User: The starting design is a nanobody against an Actinomyces excisionase.

Target: MSTTFLTIADVAERLQLSAQGVRSLILSGDLPAIQVGARHLWRVPEDAFDAYVERQLASTREMVAAGRGEG

Nanobody: EVQLVESGGGLVQAGGSLRLSCAASGFTVSRANIYWYRQAPGKEREWVAAIFTRSGPFYADSVKGRFTISRDNSKNTVYLQMNSLKPEDTAVYYCNVDIQGASGSFGEYWGQGTQVTVSS

Predicted complex (target, then binder):
């Protein structure tokens, strides 16, 4: 069982967002994450991040298809 | 209405085992991100384990190899199997859910907690 945890900075780099942008995704419920330690640091399991990205790609494809089809 | 009820806690000797249950109603556990946290007296709540809808399970380093989180979708229940218990595991254990697709549900739904006491 292999688990890699991403920090907010890691996610921000991958998505090309600010740290605040990543926090917003976590707090809105779009990006599932775990709070760890006494400082309540955010950690995103890499598998959960990959699932988030796949979900966003699927949403984009639906939006493009609807725009092209118009019906 | 979303409800979580923890059970299965108790007094156990070091080296022993307990299985905690988190019975859920008002949502389907297969469509939620489920967490176990624990809190010892005078300490901050600490993450223990998680299982997400499309990924997991995940464990804190302090419990990896000793604890196992699992789901039983037919009973709409999540379990935490705790083996090789140590006095340091003494705490109130809480389950918590983040329901996928429900904006703002993160951190809102907690059970009442179940006490685990490990004697040396």
């Amino acid at each position: 069982m292999s688990t890699t945890f991403l920090t907010i900075a890691d996610v921000a780099e991958r998505l090309q967002l600010s740290a605040q942008g990543v926090r917003s995704l976590i707090l809105s419920g779009d990006l599932p994450a775990i709070q760890v330690g006494a400082r309540h640091l955010w950690r995103v399991p890499e598998d959960a991040f990959d699932a988030y990205v796949e979900r966003q790609l699927a949403s984009t494809r639906e939006m493009v298809a609807a725009g092209r089809g118009e019906g | 209405e979303v409800q979580l009820v923890e059970s299965g806690g108790g007094l156990v000797q070091a080296g022993g085992s307990l299985r905690l249950s988190c019975a859920a109603s008002g949502f389907t556990v297969s469509r939620a991100n489920i967490y176990w946290y624990r809190q010892a007296p005078g300490k901050e709540r600490e993450w223990v384990a998680a299982i997400f809808t499309r990924s997991g399970p995940f464990y804190a380093d302090s419990v990896k190899g000793r604890f196992t989180i699992s789901r039983d979708n037919s009973k709409n229940t999540v379990y935490l199997q705790m083996n090789s218990l140590k006095p340091e595991d003494t705490a109130v254990y809480y389950c918590n859910v983040d329901i996928q697709g429900a904006s703002g549900s993160f951190g809102e739904y907690w059970g009442q907690g179940t006490q685990v006491t490990v004697s040396s």

How does it sit?

Expert: All structures and binding effects here are model predictions, not experimental findings. Numbering runs sequentially along each chain, without an antibody scheme.

The binder gathers around target I34. In CDR1, Y35 touches it and hydrogen-bonds to the backbone of target A33. Framework W47 covers target F5, I34 and V36. From CDR2, A50 and F52 also meet target I34, while S55 reaches target A48 and F58 target T3 and P45. In CDR3, F106 rests against target L27 and W42.

User: Binder F52 touches target P32, A33, I34, P45 and A48. How does F52W affect binding strength?

Expert: Predicted binding strength decreases, so the starting sequence remains the working design. The mutant has no reliable pose; the larger ring may be awkward in this setting.

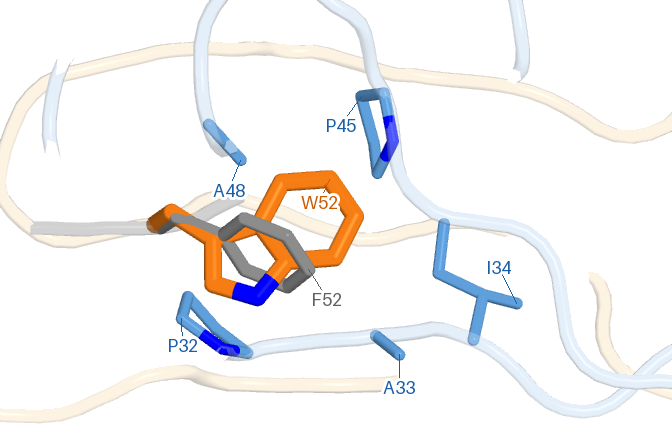
F52W overlaid on the earlier pose, with the old side chain gray, the new one orange, and target P32, A33, I34, P45 and A48 blue. The close-ups each come from a single predicted structure, whose polar contacts are dashed; the discussion ignores those that don't recur across predictions.

User: What do R54V, F58L and D98W together do to complex formation? In CDR2, R54 grazes target A51 and F58 touches target T3 and P45; D98 in CDR3 has no stable contact.

Expert: Complex formation is predicted to be favoured, and all three are carried forward. The pose shifts: V54 meets target P32 and R55, L58 target F5, and W98 target L27 and W42. Binder F106 trades target W42 for S28, and F52 loses target P45 and A48. Replacing two charges with nonpolar side chains plausibly buries more hydrophobic surface, though no single mutation can be credited.

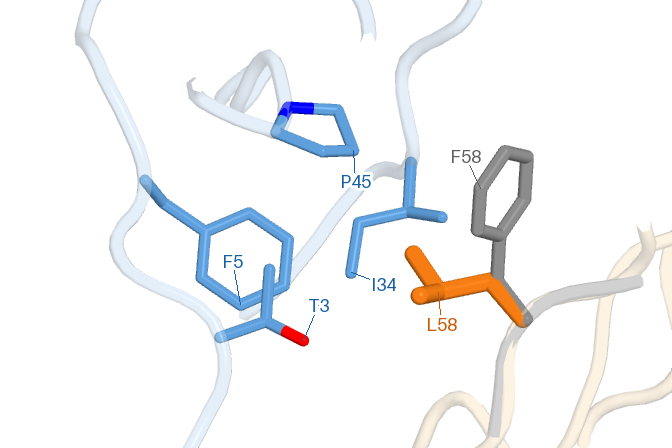
F58L near target T3, F5, I34 and P45, with the earlier binder overlaid on the mutant's pose.

User: Would V54D, changing the valine against target P32 and R55, be preferred over the working design?

Expert: No, the working design is predicted to bind far better. No dependable pose emerges. Despite the nearby arginine, a carboxylate probably pays too much to shed water against the proline.

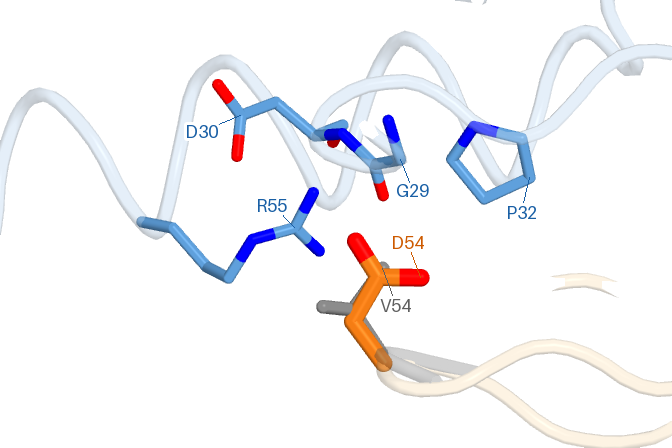
V54D placed on the earlier pose beside target G29, D30, P32 and R55.

User: Binder F52 now touches just target P32 and A33. What is the impact of F52W here?

Expert: Computed binding strength decreases, so phenylalanine stays. Tryptophan keeps both contacts and adds target I34, so the contacts do not explain the loss.

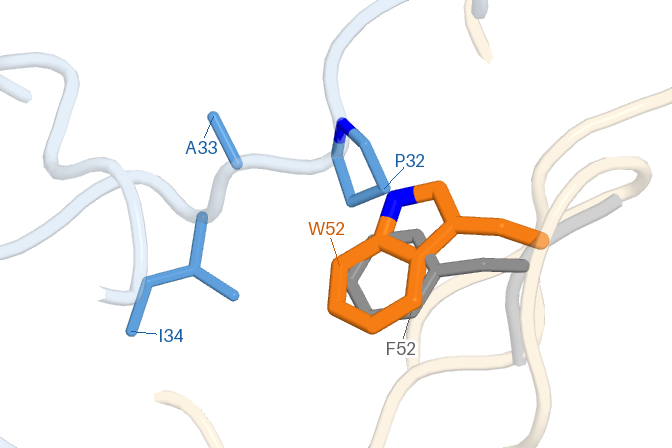
F52W beside target P32, A33 and I34.

User: How does complex formation fare with F52Y, L58F and F106P? The old residues touch target P32 and A33, target F5, and target L27 and S28, respectively.

Expert: It is predicted to be strongly disfavoured, and the mutant is dropped. Its placement is uncertain. Proline removes an aromatic ring from the target helix and may distort CDR3, but the other mutations could also contribute.

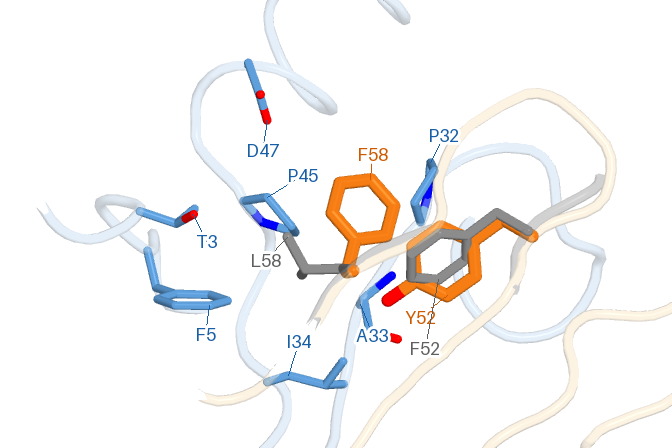
F52Y and L58F on the earlier pose, near target F5, P32, A33, I34 and P45.

User: Would F52R, S55T and L58S be preferred? Binder F52 lies against target P32 and A33, S55 brushes target P32, and L58 meets target F5.

Expert: No, the working design is expected to bind much better. The mutant finds no convincing pose, perhaps because charged and polar groups replace two hydrophobic side chains facing nonpolar surface.

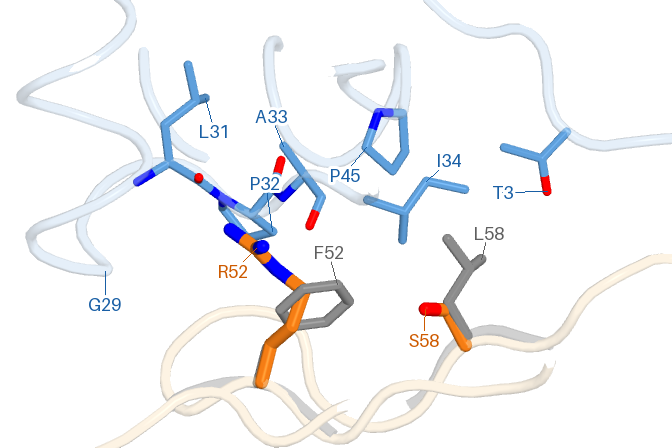
F52R and L58S on the earlier pose, near target T3, P32, A33, I34 and P45.

User: In CDR2, T53 only skims target G29. What does T53R do to binding strength?

Expert: Predicted binding strength increases, and T53R joins the working design. Arginine hydrogen-bonds to the backbone of target G29 and forms a salt bridge with target D30, while binder Y35 gains target W42. A long, positive side chain seems to reach an acid that threonine cannot.

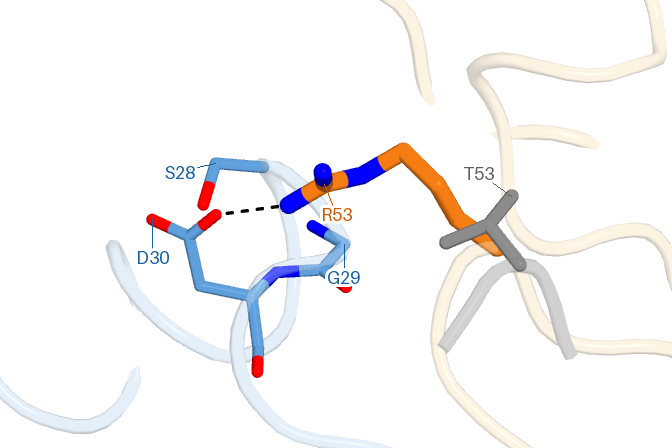
T53R beside target S28, G29 and D30.

User: What happens to complex formation with R31Y, F52L and L58W? In CDR1, R31 grazes target S28; F52 covers target P32 and A33, and L58 now only brushes target I34 and P45.

Expert: It is predicted to be strongly disfavoured, so none is kept. Without a trustworthy pose the cause is unclear, though losing the ring at 52 or crowding position 58 could matter.

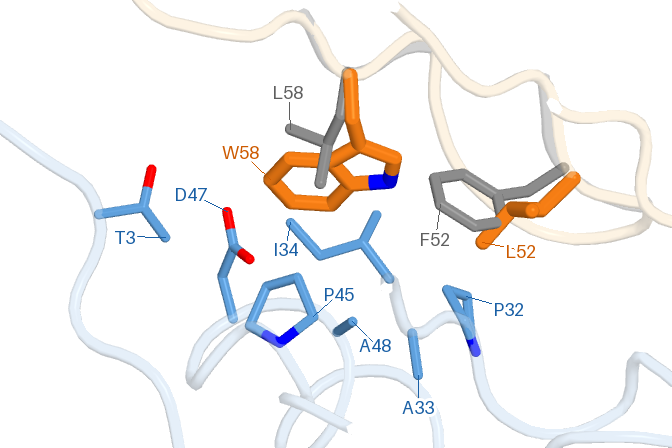
L58W and F52L on the earlier pose, near target T3, P32, A33, I34 and P45.

User: Binder R53 engages target G29 and D30. Would R53K be preferred?

Expert: Yes, it is predicted to bind better and becomes the working design. Lysine keeps the salt bridge to target D30 and rests against G29 without the hydrogen bond. The charge therefore seems to matter more than that bond, and the slimmer tip may fit this loop more easily.

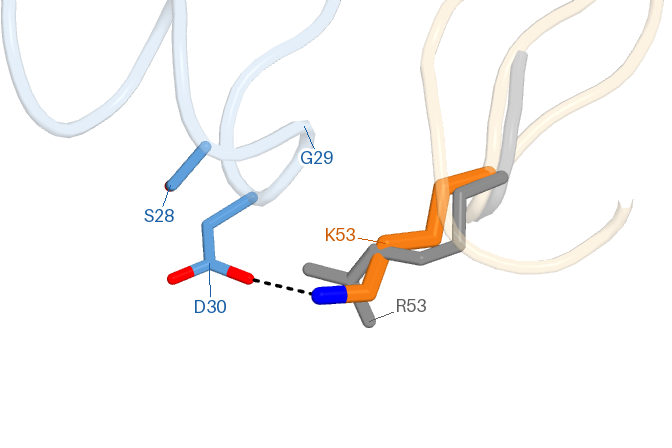
R53K beside target S28, G29 and D30.

User: How do F52Y, V54E and L58Y affect binding strength? Currently F52 touches target P32 and A33, V54 target P32 and R55, and L58 target F5 and I34.

Expert: Modelled binding strength falls sharply, and the working design stands. No pose is well defined. All three add polar groups at largely nonpolar contacts, and glutamate echoes V54D, but their effects cannot be separated.

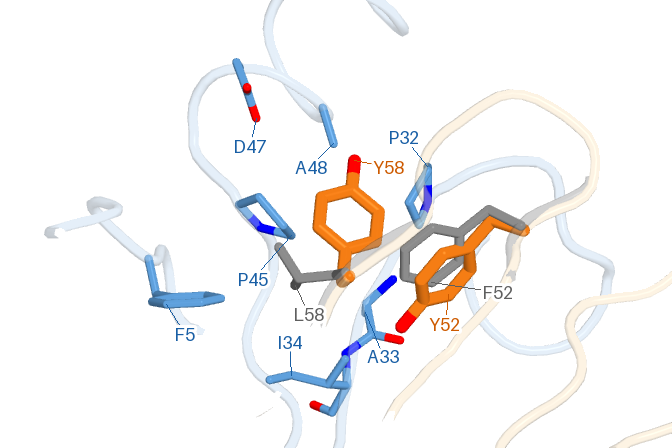
L58Y and F52Y on the earlier pose, near target F5, P32, A33, I34 and P45.

User: Binder F106 lies on target L27 and S28. What does F106W do to complex formation?

Expert: It is predicted to be strongly disfavoured, so the mutant is set aside. Tryptophan touches the same residues, but binder Y35 loses target I34 and L58 loses target F5. In this background, the bigger ring may nudge the rest of the interface out of place.

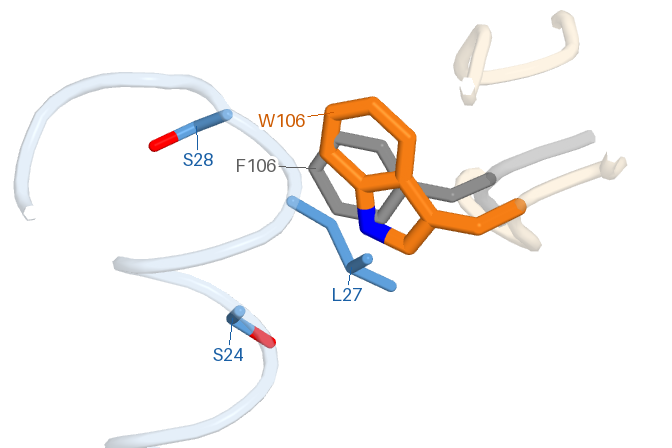
F106W beside target S24, L27 and S28.

User: Would V54N, L58F and W98Y be preferred? Binder V54 contacts target P32 and R55, L58 target F5 and I34, and W98 target L27 and W42.

Expert: No, the working design binds far better in the predictions. The mutant cannot be placed with confidence. A polar amide at 54 and a smaller ring at 98 may weaken hydrophobic packing, and L58F may share the blame.

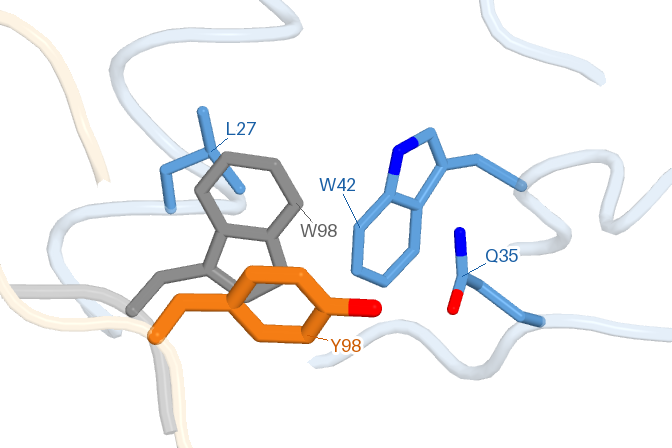
W98Y beside target L27, Q35 and W42.

User: What is the impact of N33Y, Y35W and F106W? In CDR1, N33 touches target G29, while Y35 hydrogen-bonds to target A33 and touches target I34 and W42. Binder F106 meets target L27 and S28.

Expert: Predicted binding strength drops steeply, and nothing is carried forward. There is no reliable pose. All three side chains grow, and Y35W removes the hydroxyl that probably makes the backbone hydrogen bond.

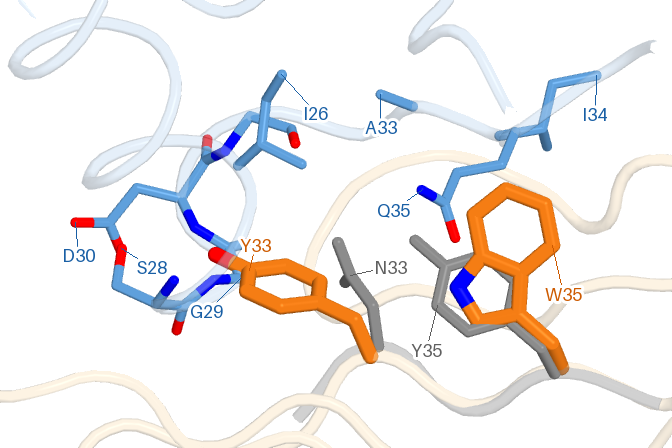
N33Y and Y35W on the earlier pose, near target G29, D30, L31, A33 and I34.

User: How does complex formation respond to F52W, P57T and F106W? Binder F52 touches target P32 and A33, F106 touches target L27 and S28, and P57 in CDR2 has no lasting contact.

Expert: It is predicted to be favoured, and this mutant becomes the working design. Both tryptophans keep their predecessors' partners, and T57 makes no stable contact. Binder V54 gains target D30, while Y35 loses target W42.

Each tryptophan alone lowers predicted binding, and the contacts do not explain the reversal. Removing proline may let CDR2 adjust to the larger rings, but no mutant isolates P57T.

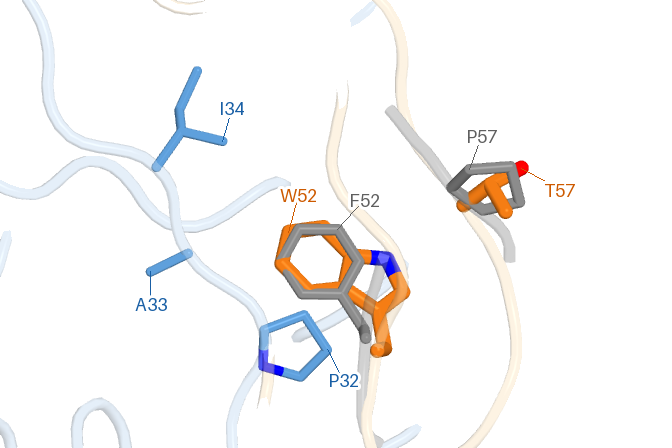
F52W and P57T with target P32, A33 and I34.

User: Binder V54 now sits among target D30, P32 and R55. Would V54L be preferred?

Expert: No, the working design is predicted to bind far better. Leucine keeps target D30 and R55 but loses P32, and binder Y35 loses its packing against target A33. This spot seems to need valine's compact shape as well as its hydrophobicity.

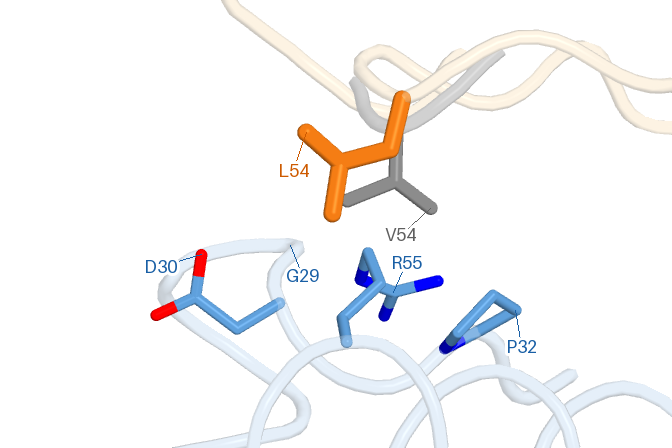
V54L beside target G29, D30, P32 and R55.

User: What do K53R, S105T and G107T do to binding strength? Binder K53 now hydrogen-bonds to the backbone of target S28, touches target G29 and D30, and salt-bridges to the latter. Neither S105 nor G107, in CDR3, has a steady partner.

Expert: Computed binding strength decreases greatly, so none is adopted. None of the new residues holds a contact. Binder N33 and Y37 gain backbone hydrogen bonds to target S28 and Q35, respectively, but N33 leaves target G29 and Y35 loses its hold on target A33. The lost salt bridge and tyrosine anchor probably outweigh the gains.

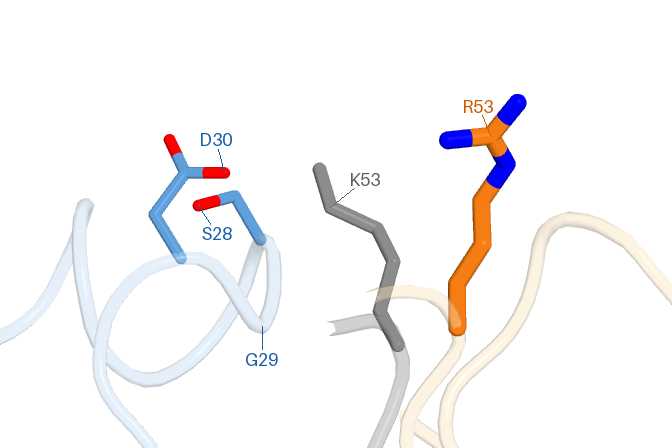
K53R beside target S28, G29 and D30.

User: Binder W52 covers target P32 and A33. What does W52G mean for complex formation?

Expert: It is predicted to be strongly disfavoured, and tryptophan stays. No settled pose emerges. Glycine presumably leaves that patch uncovered and loosens CDR2.

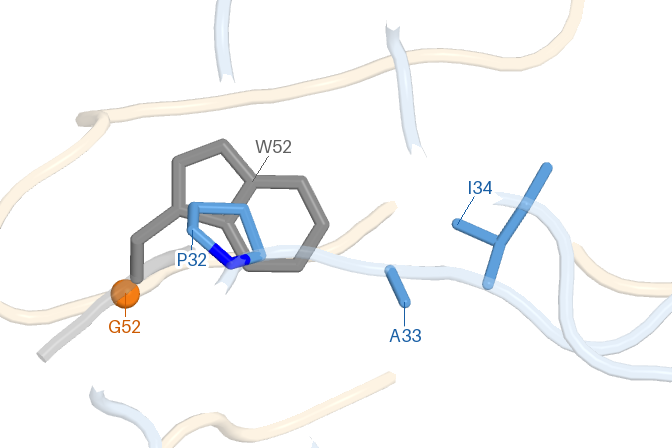
W52G on the earlier pose, beside target P32, A33 and I34.

User: Would K53R, G101D and G107T be preferred? Binder K53 engages target S28, G29 and D30, while both CDR3 glycines lack stable contacts.

Expert: No, the working design is expected to bind much better. Arginine keeps the hydrogen bond and salt bridge, and the CDR3 positions still lack partners. Binder N33 swaps target G29 for a backbone hydrogen bond to target L27, and W52 gains target I34, but Y35 loses its packing on target A33 and I34. Replacing the glycines may reshape CDR3 and disturb the interface indirectly.

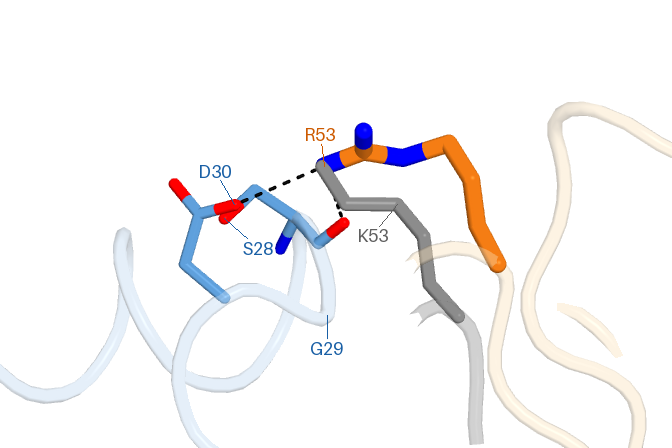
K53R with target S28, G29 and D30.

User: How do K53R, I99A and S105T affect binding strength? Binder K53 has those same partners, and I99 and S105 in CDR3 have no persistent ones.

Expert: Predicted binding strength decreases, leaving the working design unchanged. Arginine retains the bonds to target S28 and D30, A99 and T105 make no steady contact, and binder N33 gains a backbone hydrogen bond to target L31. These contacts offer no clear explanation.

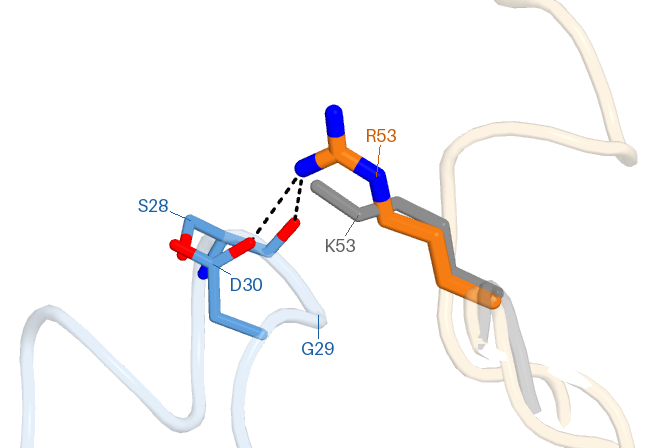
K53R near target S28, G29 and D30.

User: Which design is best overall, and what does this target want from a binder?

Expert: The best carries F52W, T53K, R54V, P57T, F58L, D98W and F106W. It is predicted to bind far better than the start, with moderate confidence in its interface.

Its sequence: EVQLVESGGGLVQAGGSLRLSCAASGFTVSRANIYWYRQAPGKEREWVAAIWKVSGTLYADSVKGRFTISRDNSKNTVYLQMNSLKPEDTAVYYCNVWIQGASGSWGEYWGQGTQVTVSS

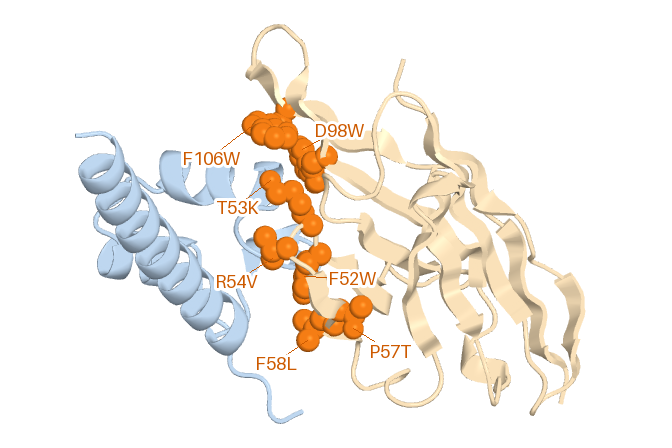
The whole final complex, with the target pale blue, the binder pale orange and side chains that differ from the start as orange spheres.

The predictions favour hydrophobic cover on two target patches. At the first, binder W98 and W106 share target L27, reaching target W42 and S28, respectively. At the second, an aromatic ring at binder 52 covers target P32 and A33, with compact V54 alongside, W47 on target I34 and L58 on target F5. Two polar anchors complete the site: binder Y35, bonded to the backbone of target A33, and a positive residue at 53, preferably lysine, paired with target D30.

They disfavour an acid or a longer side chain at 54, and glycine at 52. Mutants with aromatic or polar replacements for L58, or with substituted CDR3 glycines, also fare poorly, though always alongside other mutations. Tryptophans at 52 and 106 are favoured only in combination with each other and T57, so the predictions support keeping those three as a set.